# Substitutions in a minibinder against LoaP

The target is the antiterminator LoaP from Eubacteriales.

Target sequence: MWYVIWTTTGCEQKLGHWIRDYVPAEYYDDCFVPLIDQNKKVNGVWKTVHKTLFPGYMFVNTDSDRIESFAERIRHSDQFAVVLSTDDVFTPVNVEEVFLIENAYENNGILGSSIGVIEGDKVKILSGPLIGKEGLIRSINRHKRTALIELNMFGRTSDIKIGLEIISKN

Starting minibinder: DYSFPGAMREIVFRDGVKEARRRVRGKSAALPYLRRLEELKANWENATDADYREFQETAARFNKAIRAA

Every structure and binding effect described here is a computed prediction, not a measurement.

## 1. Positions 7, 8, 10 and 22

Problem: The starting design is the first parent. What happens when its helix 1 takes A7→L, M8→I, E10→S and R22→V?

Solution: The candidate is predicted to weaken binding greatly and cannot be placed reliably on the target. In the parent, A7 lies against target R156 and S158, M8 against target V4, Y57, L84 and F154, and E10 forms a salt bridge with R156. Removing binder R22 could ease repulsion from target R75, but any such benefit appears outweighed. No single substitution can be blamed.

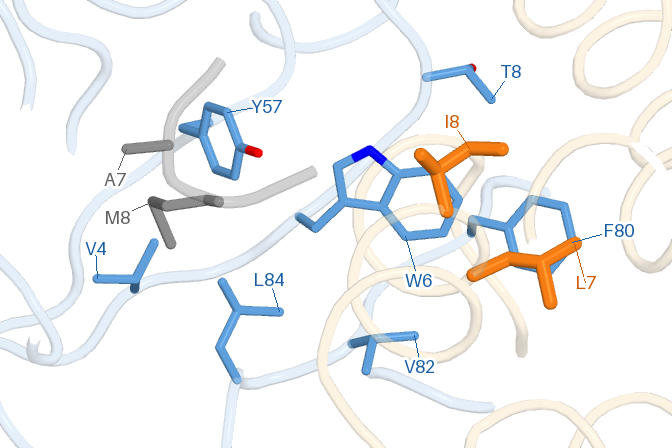
M8→I and A7→L overlaid on the parent's pose, with old side chains gray, new ones orange, and target residues including V4, Y57 and L84 blue. Each close-up shows one of several predicted models, with close polar atoms joined by dashes; the text follows the consensus of the predictions, so the two can differ.

## 2. Position 59

Problem: How does A59→L in the binder's helix 3 fare?

Solution: It is computed to be unfavorable. The parent's alanine rests against target F80. Leucine often suits an aromatic neighbor, but there may be too little room here. With no dependable model of the complex, crowding remains an inference.

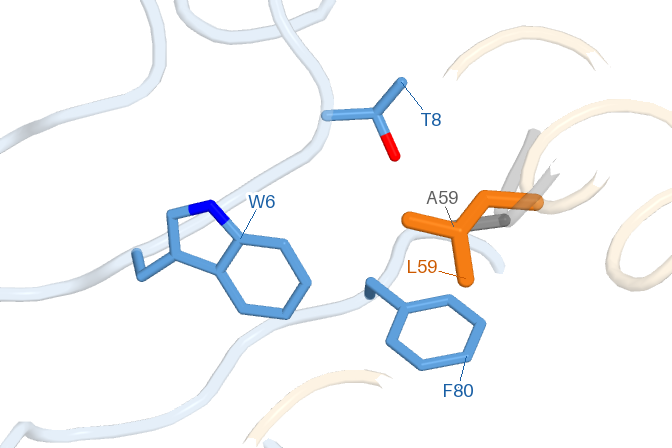
A59→L with target W6, T8 and F80.

## 3. Position 55

Problem: What is the effect of F55→Y, which adds a hydroxyl in helix 3?

Solution: Binding is predicted to weaken sharply. Binder F55 meets the ring of target W6, and a hydroxyl could be costly there if it loses water without finding a hydrogen-bond partner. The candidate's placement is too uncertain to confirm this.

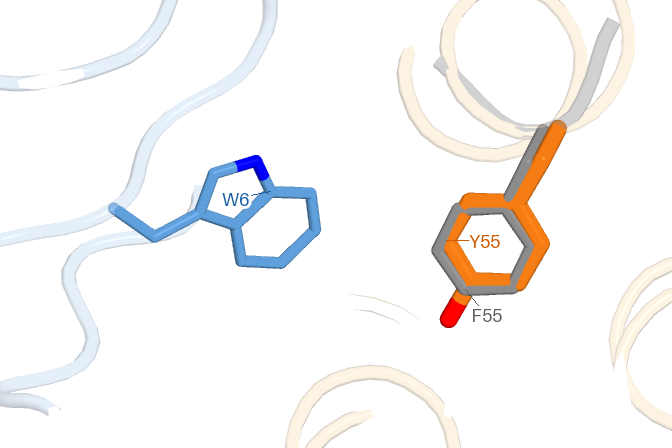
F55→Y overlaid on the parent's pose, beside target W6.

## 4. Position 7

Problem: What is the effect of A7→S, which adds a hydroxyl in helix 1?

Solution: The substitution is computed to be strongly favorable, and this candidate becomes the parent. Alanine only touched target R156 and S158, whereas serine hydrogen-bonds to S158. Binder F4 also gains contact with S158, and binder I11 with R156, while binder M8 leaves target L84. A small polar side chain seems to suit this polar patch.

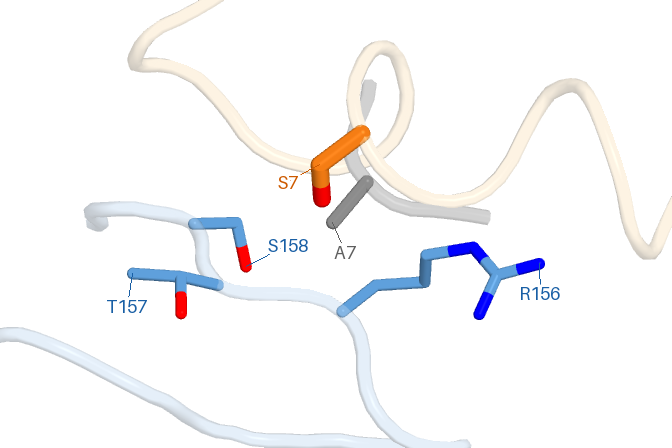
A7→S with target R156, T157 and S158.

## 5. Position 59

Problem: With S7 in place, how does the binder respond to A59→R in helix 3?

Solution: Predicted binding weakens greatly, and no reliable bound arrangement emerges. A long, charged side chain replaces the methyl group beside target F80. Since both leucine and arginine do worse than alanine, size is a plausible shared cause.

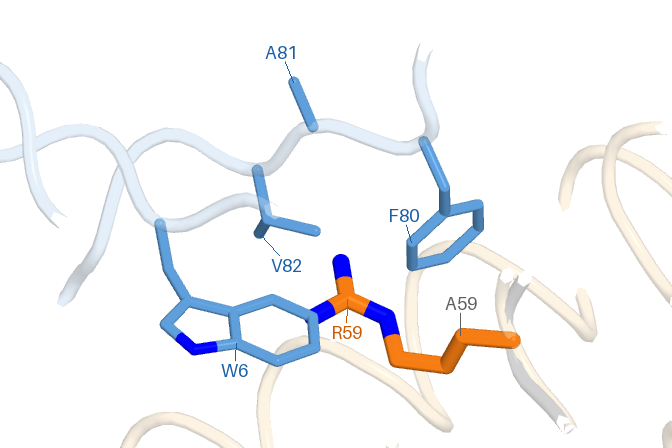
A59→R overlaid on the parent's pose, with target W6, F80, A81 and V82.

## 6. Position 20

Problem: Does A20→E in helix 1 alter binding?

Solution: It is computed to be highly unfavorable. Binder A20 only grazes target F80. Glutamate might force bulk and charge against that nonpolar ring, although the candidate's own contacts cannot be established.

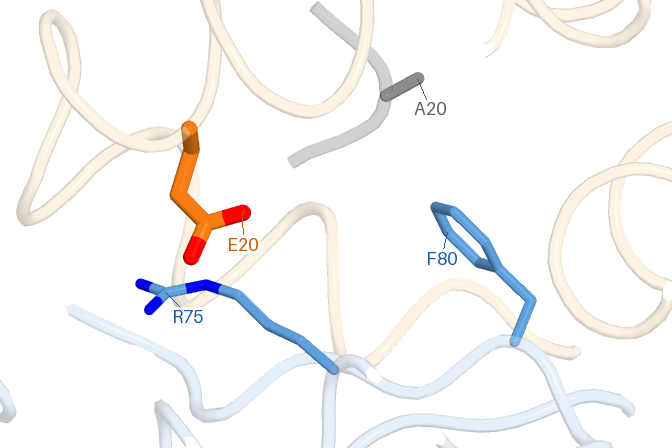
A20→E overlaid on the parent's pose, with target R75 and F80.

## 7. Position 62

Problem: What follows from F62→Y in helix 3?

Solution: The substitution is predicted to weaken binding severely, leaving the binder's position uncertain. In the parent, F62 is another neighbor of target F80. The added hydroxyl may fit poorly among the nonpolar groups around that ring.

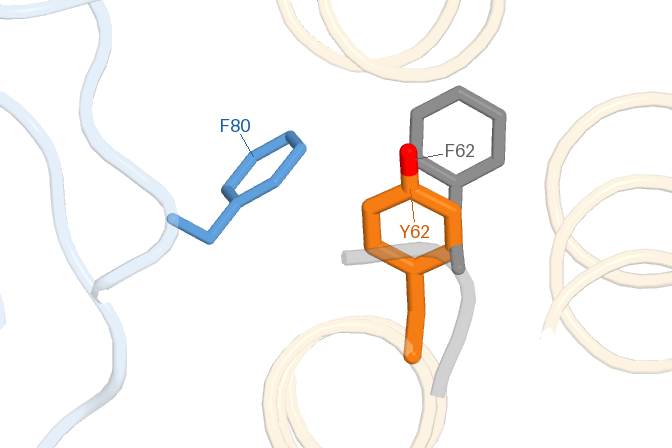
F62→Y beside target F80.

## 8. Position 18

Problem: How does K18→A, which removes a charge from helix 1, compare with the parent?

Solution: Predicted binding is essentially unchanged, and the parent is kept. The salt bridge from binder K18 to target D88 disappears, as does the contact of binder F4 with target S158. Meanwhile, binder R23 gains hydrogen bonds to the backbone of target I74 and A81. Either these compensate or the bridge contributes little, as is common for ion pairs exposed to water.

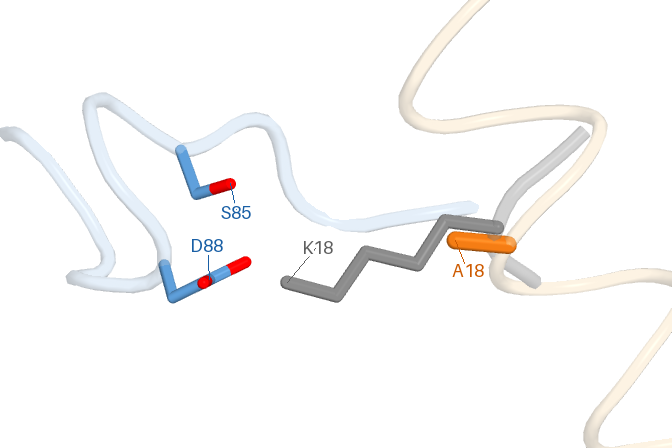
K18→A with target S85 and D88.

## 9. Position 19

Problem: E19→D shortens a helix 1 side chain but keeps its charge. What results?

Solution: The candidate is computed to be very unfavorable and yields no trustworthy complex. Binder E19 forms a salt bridge with target R75 and lies against target F80 and V82. Aspartate, one methylene shorter, may be unable to do both jobs.

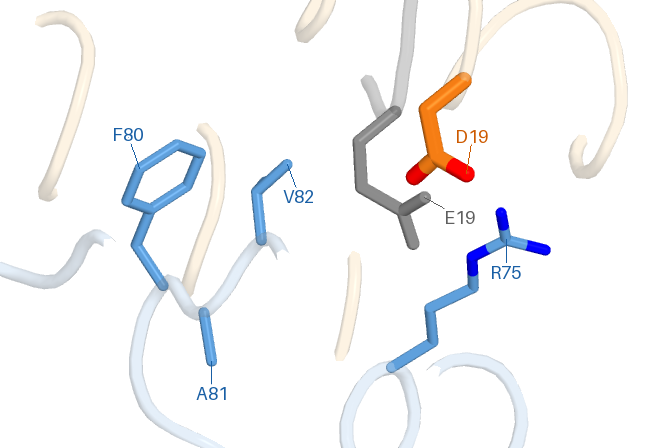
E19→D with target R75, F80, A81 and V82.

## 10. Positions 4, 5, 10 and 11

Problem: What do F4→L, P5→H, E10→K and I11→H do together in helix 1?

Solution: They are predicted to weaken binding greatly. Binder F4 contacted target F54, Y57, M153 and S158 and made a backbone hydrogen bond with D159, whereas leucine reaches only F54 and F59. Binder position 5 moves from target Y57 to L151, M153 and S158. Binder position 11 trades target L84, F154 and R156 for a hydrogen bond with T86.

Binder K10 cannot keep the salt bridge to target R156, and binder S7 loses its hydrogen bond to S158. Poorer coverage of the hydrophobic surface is a likely contributor, but the substitutions are not tested separately.

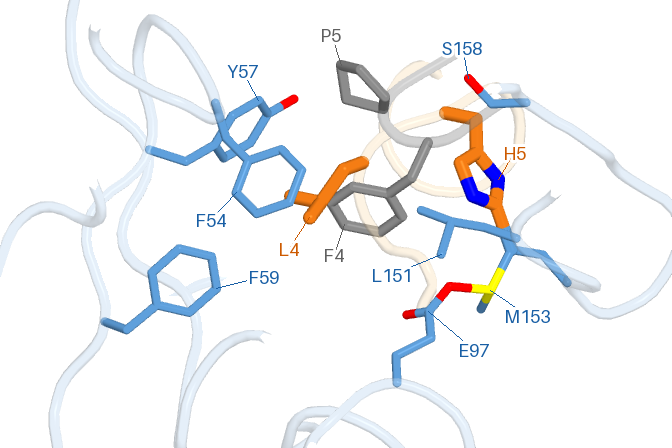
F4→L and P5→H, with the parent overlaid on the new pose, near target F54, Y57, F59, L151 and M153.

## 11. Positions 1, 15, 22 and 56

Problem: A candidate combines D1→E in the opening loop, D15→N and R22→M in helix 1, and Q56→Y in helix 3. How does it fare?

Solution: The combination is computed to be strongly unfavorable, with no convincing placement. In the parent, D1 has no steady partner and R22 sits near the like charge of target R75. Binder D15 touches target L84 and hydrogen-bonds to S85, while binder Q56 touches target W6 and T8 and hydrogen-bonds to T9. A bulky tyrosine could disrupt that last site, but the cause is unresolved.

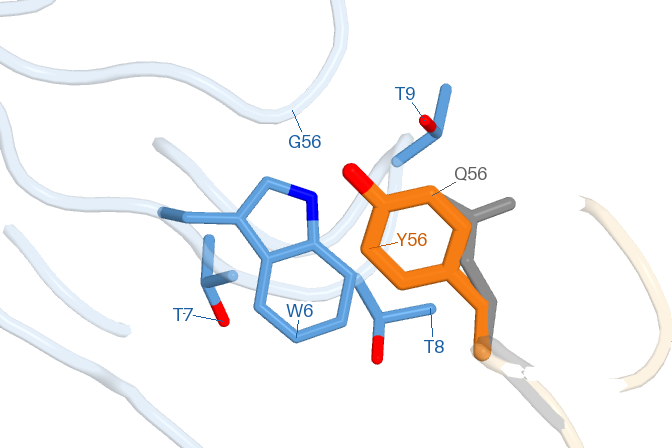
Q56→Y overlaid on the parent's pose, near target W6, T8 and T9.

## 12. Position 15

Problem: What does D15→T alone do in helix 1?

Solution: It is predicted to strengthen binding and is carried forward. Threonine gives up aspartate's hydrogen bond to the side chain of target S85 but keeps the one to its backbone. It also retains target L84 and adds V82, so its methyl group probably suits this partly nonpolar site.

Elsewhere, binder R23 gains a hydrogen bond to the backbone of target A81, though it nears the like charge of R75. The salt bridge between binder E10 and target R156 is among the contacts lost.

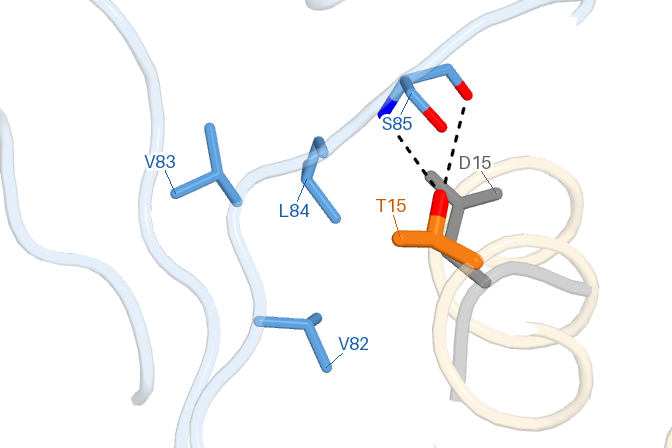
D15→T with target V82, V83, L84 and S85.

## 13. Position 19

Problem: How does E19→D behave now that the parent carries T15?

Solution: Binding is again predicted to weaken sharply, and the bound geometry is uncertain. This parent's E19 still pairs with target R75 and touches V82. The same result in two backgrounds suggests that glutamate's reach matters, since charge alone does not suffice.

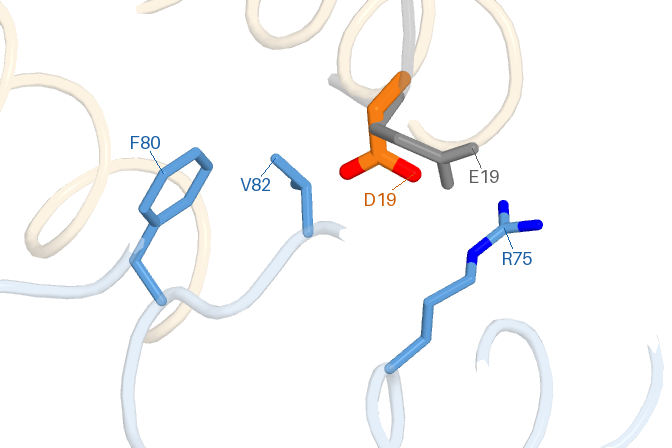
E19→D with target R75, F80 and V82.

## 14. Positions 19, 23, 59 and 62

Problem: What happens when E19→K and R23→Q in helix 1 join A59→L and F62→Y in helix 3?

Solution: The set is computed to be highly unfavorable, and its contacts cannot be assigned. Lysine reverses the charge that paired with target R75, and glutamine replaces the arginine bonded to the backbone of target A81. The parent's A59 touches target W6 and F80, and its F62 touches F80. Both helix 3 substitutions were unfavorable alone in earlier parents, so several penalties may combine.

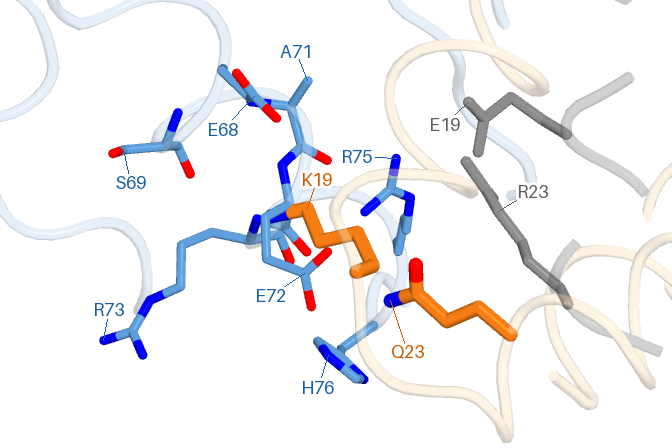
R23→Q and E19→K overlaid on the parent's pose, near target E72, R73, R75 and H76.

## 15. Position 63

Problem: N63→D exchanges an amide for a carboxylate in helix 3. What is the outcome?

Solution: It is predicted to weaken binding greatly. Binder N63 hydrogen-bonds to the backbone of target S77 and D78. Aspartate still touches target F80 but bonds to that residue's backbone instead, and the binder shifts, making new contacts with target T91 and P92. Losing the amide's hydrogen-bond donor, or placing a negative charge near target D78, could explain the result.

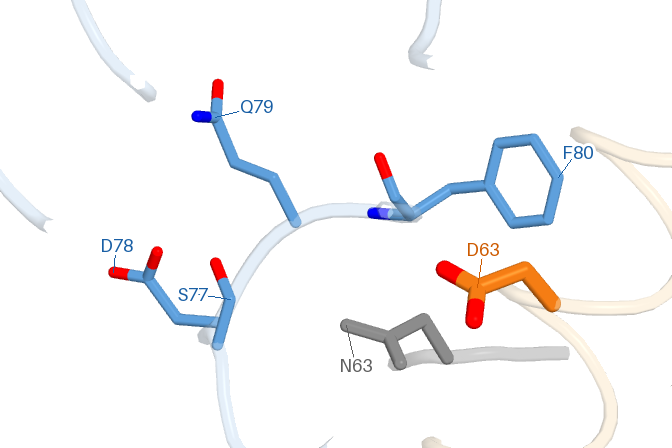
N63→D with target S77, D78, Q79 and F80.

## 16. Positions 5, 10, 16 and 56

Problem: What happens when P5→Q, E10→P and G16→V in helix 1 join Q56→D in helix 3?

Solution: The set is computed to be favorable, and the candidate replaces the parent. Binder positions 5 and 10 had no steady contacts in that parent. Now Q5 hydrogen-bonds to the backbone of target P55, and P10 rests against target R156. Where binder G16 only brushed target F80 and V82, valine sits against W6 and F80, plausibly filling a gap.

Binder D56 trades target W6 for T8, keeps a hydrogen bond to T9 and adds one to its backbone. Binder Y2 and S7 gain backbone hydrogen bonds with target D159 and R156, respectively, while binder T15 loses its bond to S85. The credit belongs to the group, since no substitution is isolated.

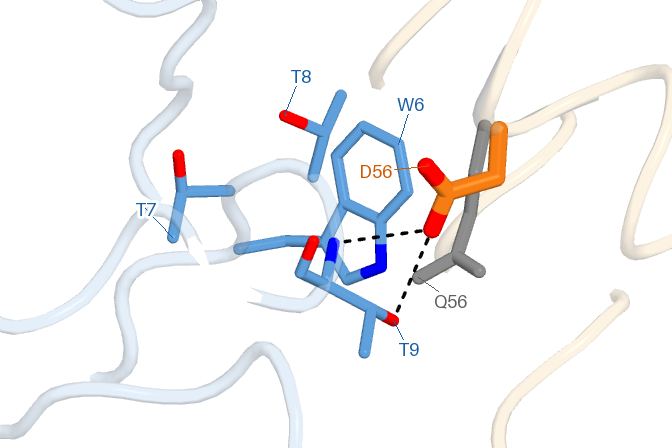
Q56→D with target W6, T7, T8 and T9.

## The resulting design

The best design carries P5→Q, A7→S, E10→P, D15→T, G16→V and Q56→D. Its interface is modelled with confidence, and it is predicted to bind far more strongly than the starting design.

Final sequence: DYSFQGSMRPIVFRTVVKEARRRVRGKSAALPYLRRLEELKANWENATDADYREFDETAARFNKAIRAA

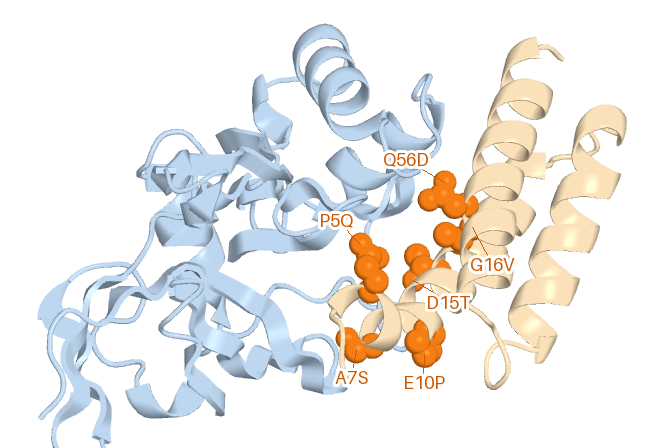
The whole final complex, with the target pale blue, the binder pale orange and side chains that differ from the start as orange spheres.

## What LoaP wants from a binder

The predictions favor a nonpolar face on helix 1. Binder F4, M8, I11, V12 and V16 together cover target W6, F54, Y57, F80, L84, L151, M153 and F154. Alongside them, single substitutions support a small polar serine at binder position 7 and a partly nonpolar threonine at 15. Binder Q5, P10, V16 and D56 are supported only as a set.

Around target F80, the predictions favor alanine at binder positions 20 and 59 and phenylalanine at 62. Phenylalanine is also preferred to tyrosine at 55, which starts beside target W6. The larger or more polar replacements tried at these positions are all computed to be unfavorable.

Among polar contacts, the predictions favor glutamate at binder position 19 to reach target R75, and asparagine at 63 to bond with the backbone of target S77 and D78. Aspartate is best avoided at both. By contrast, the salt bridge from binder K18 to target D88 appears dispensable.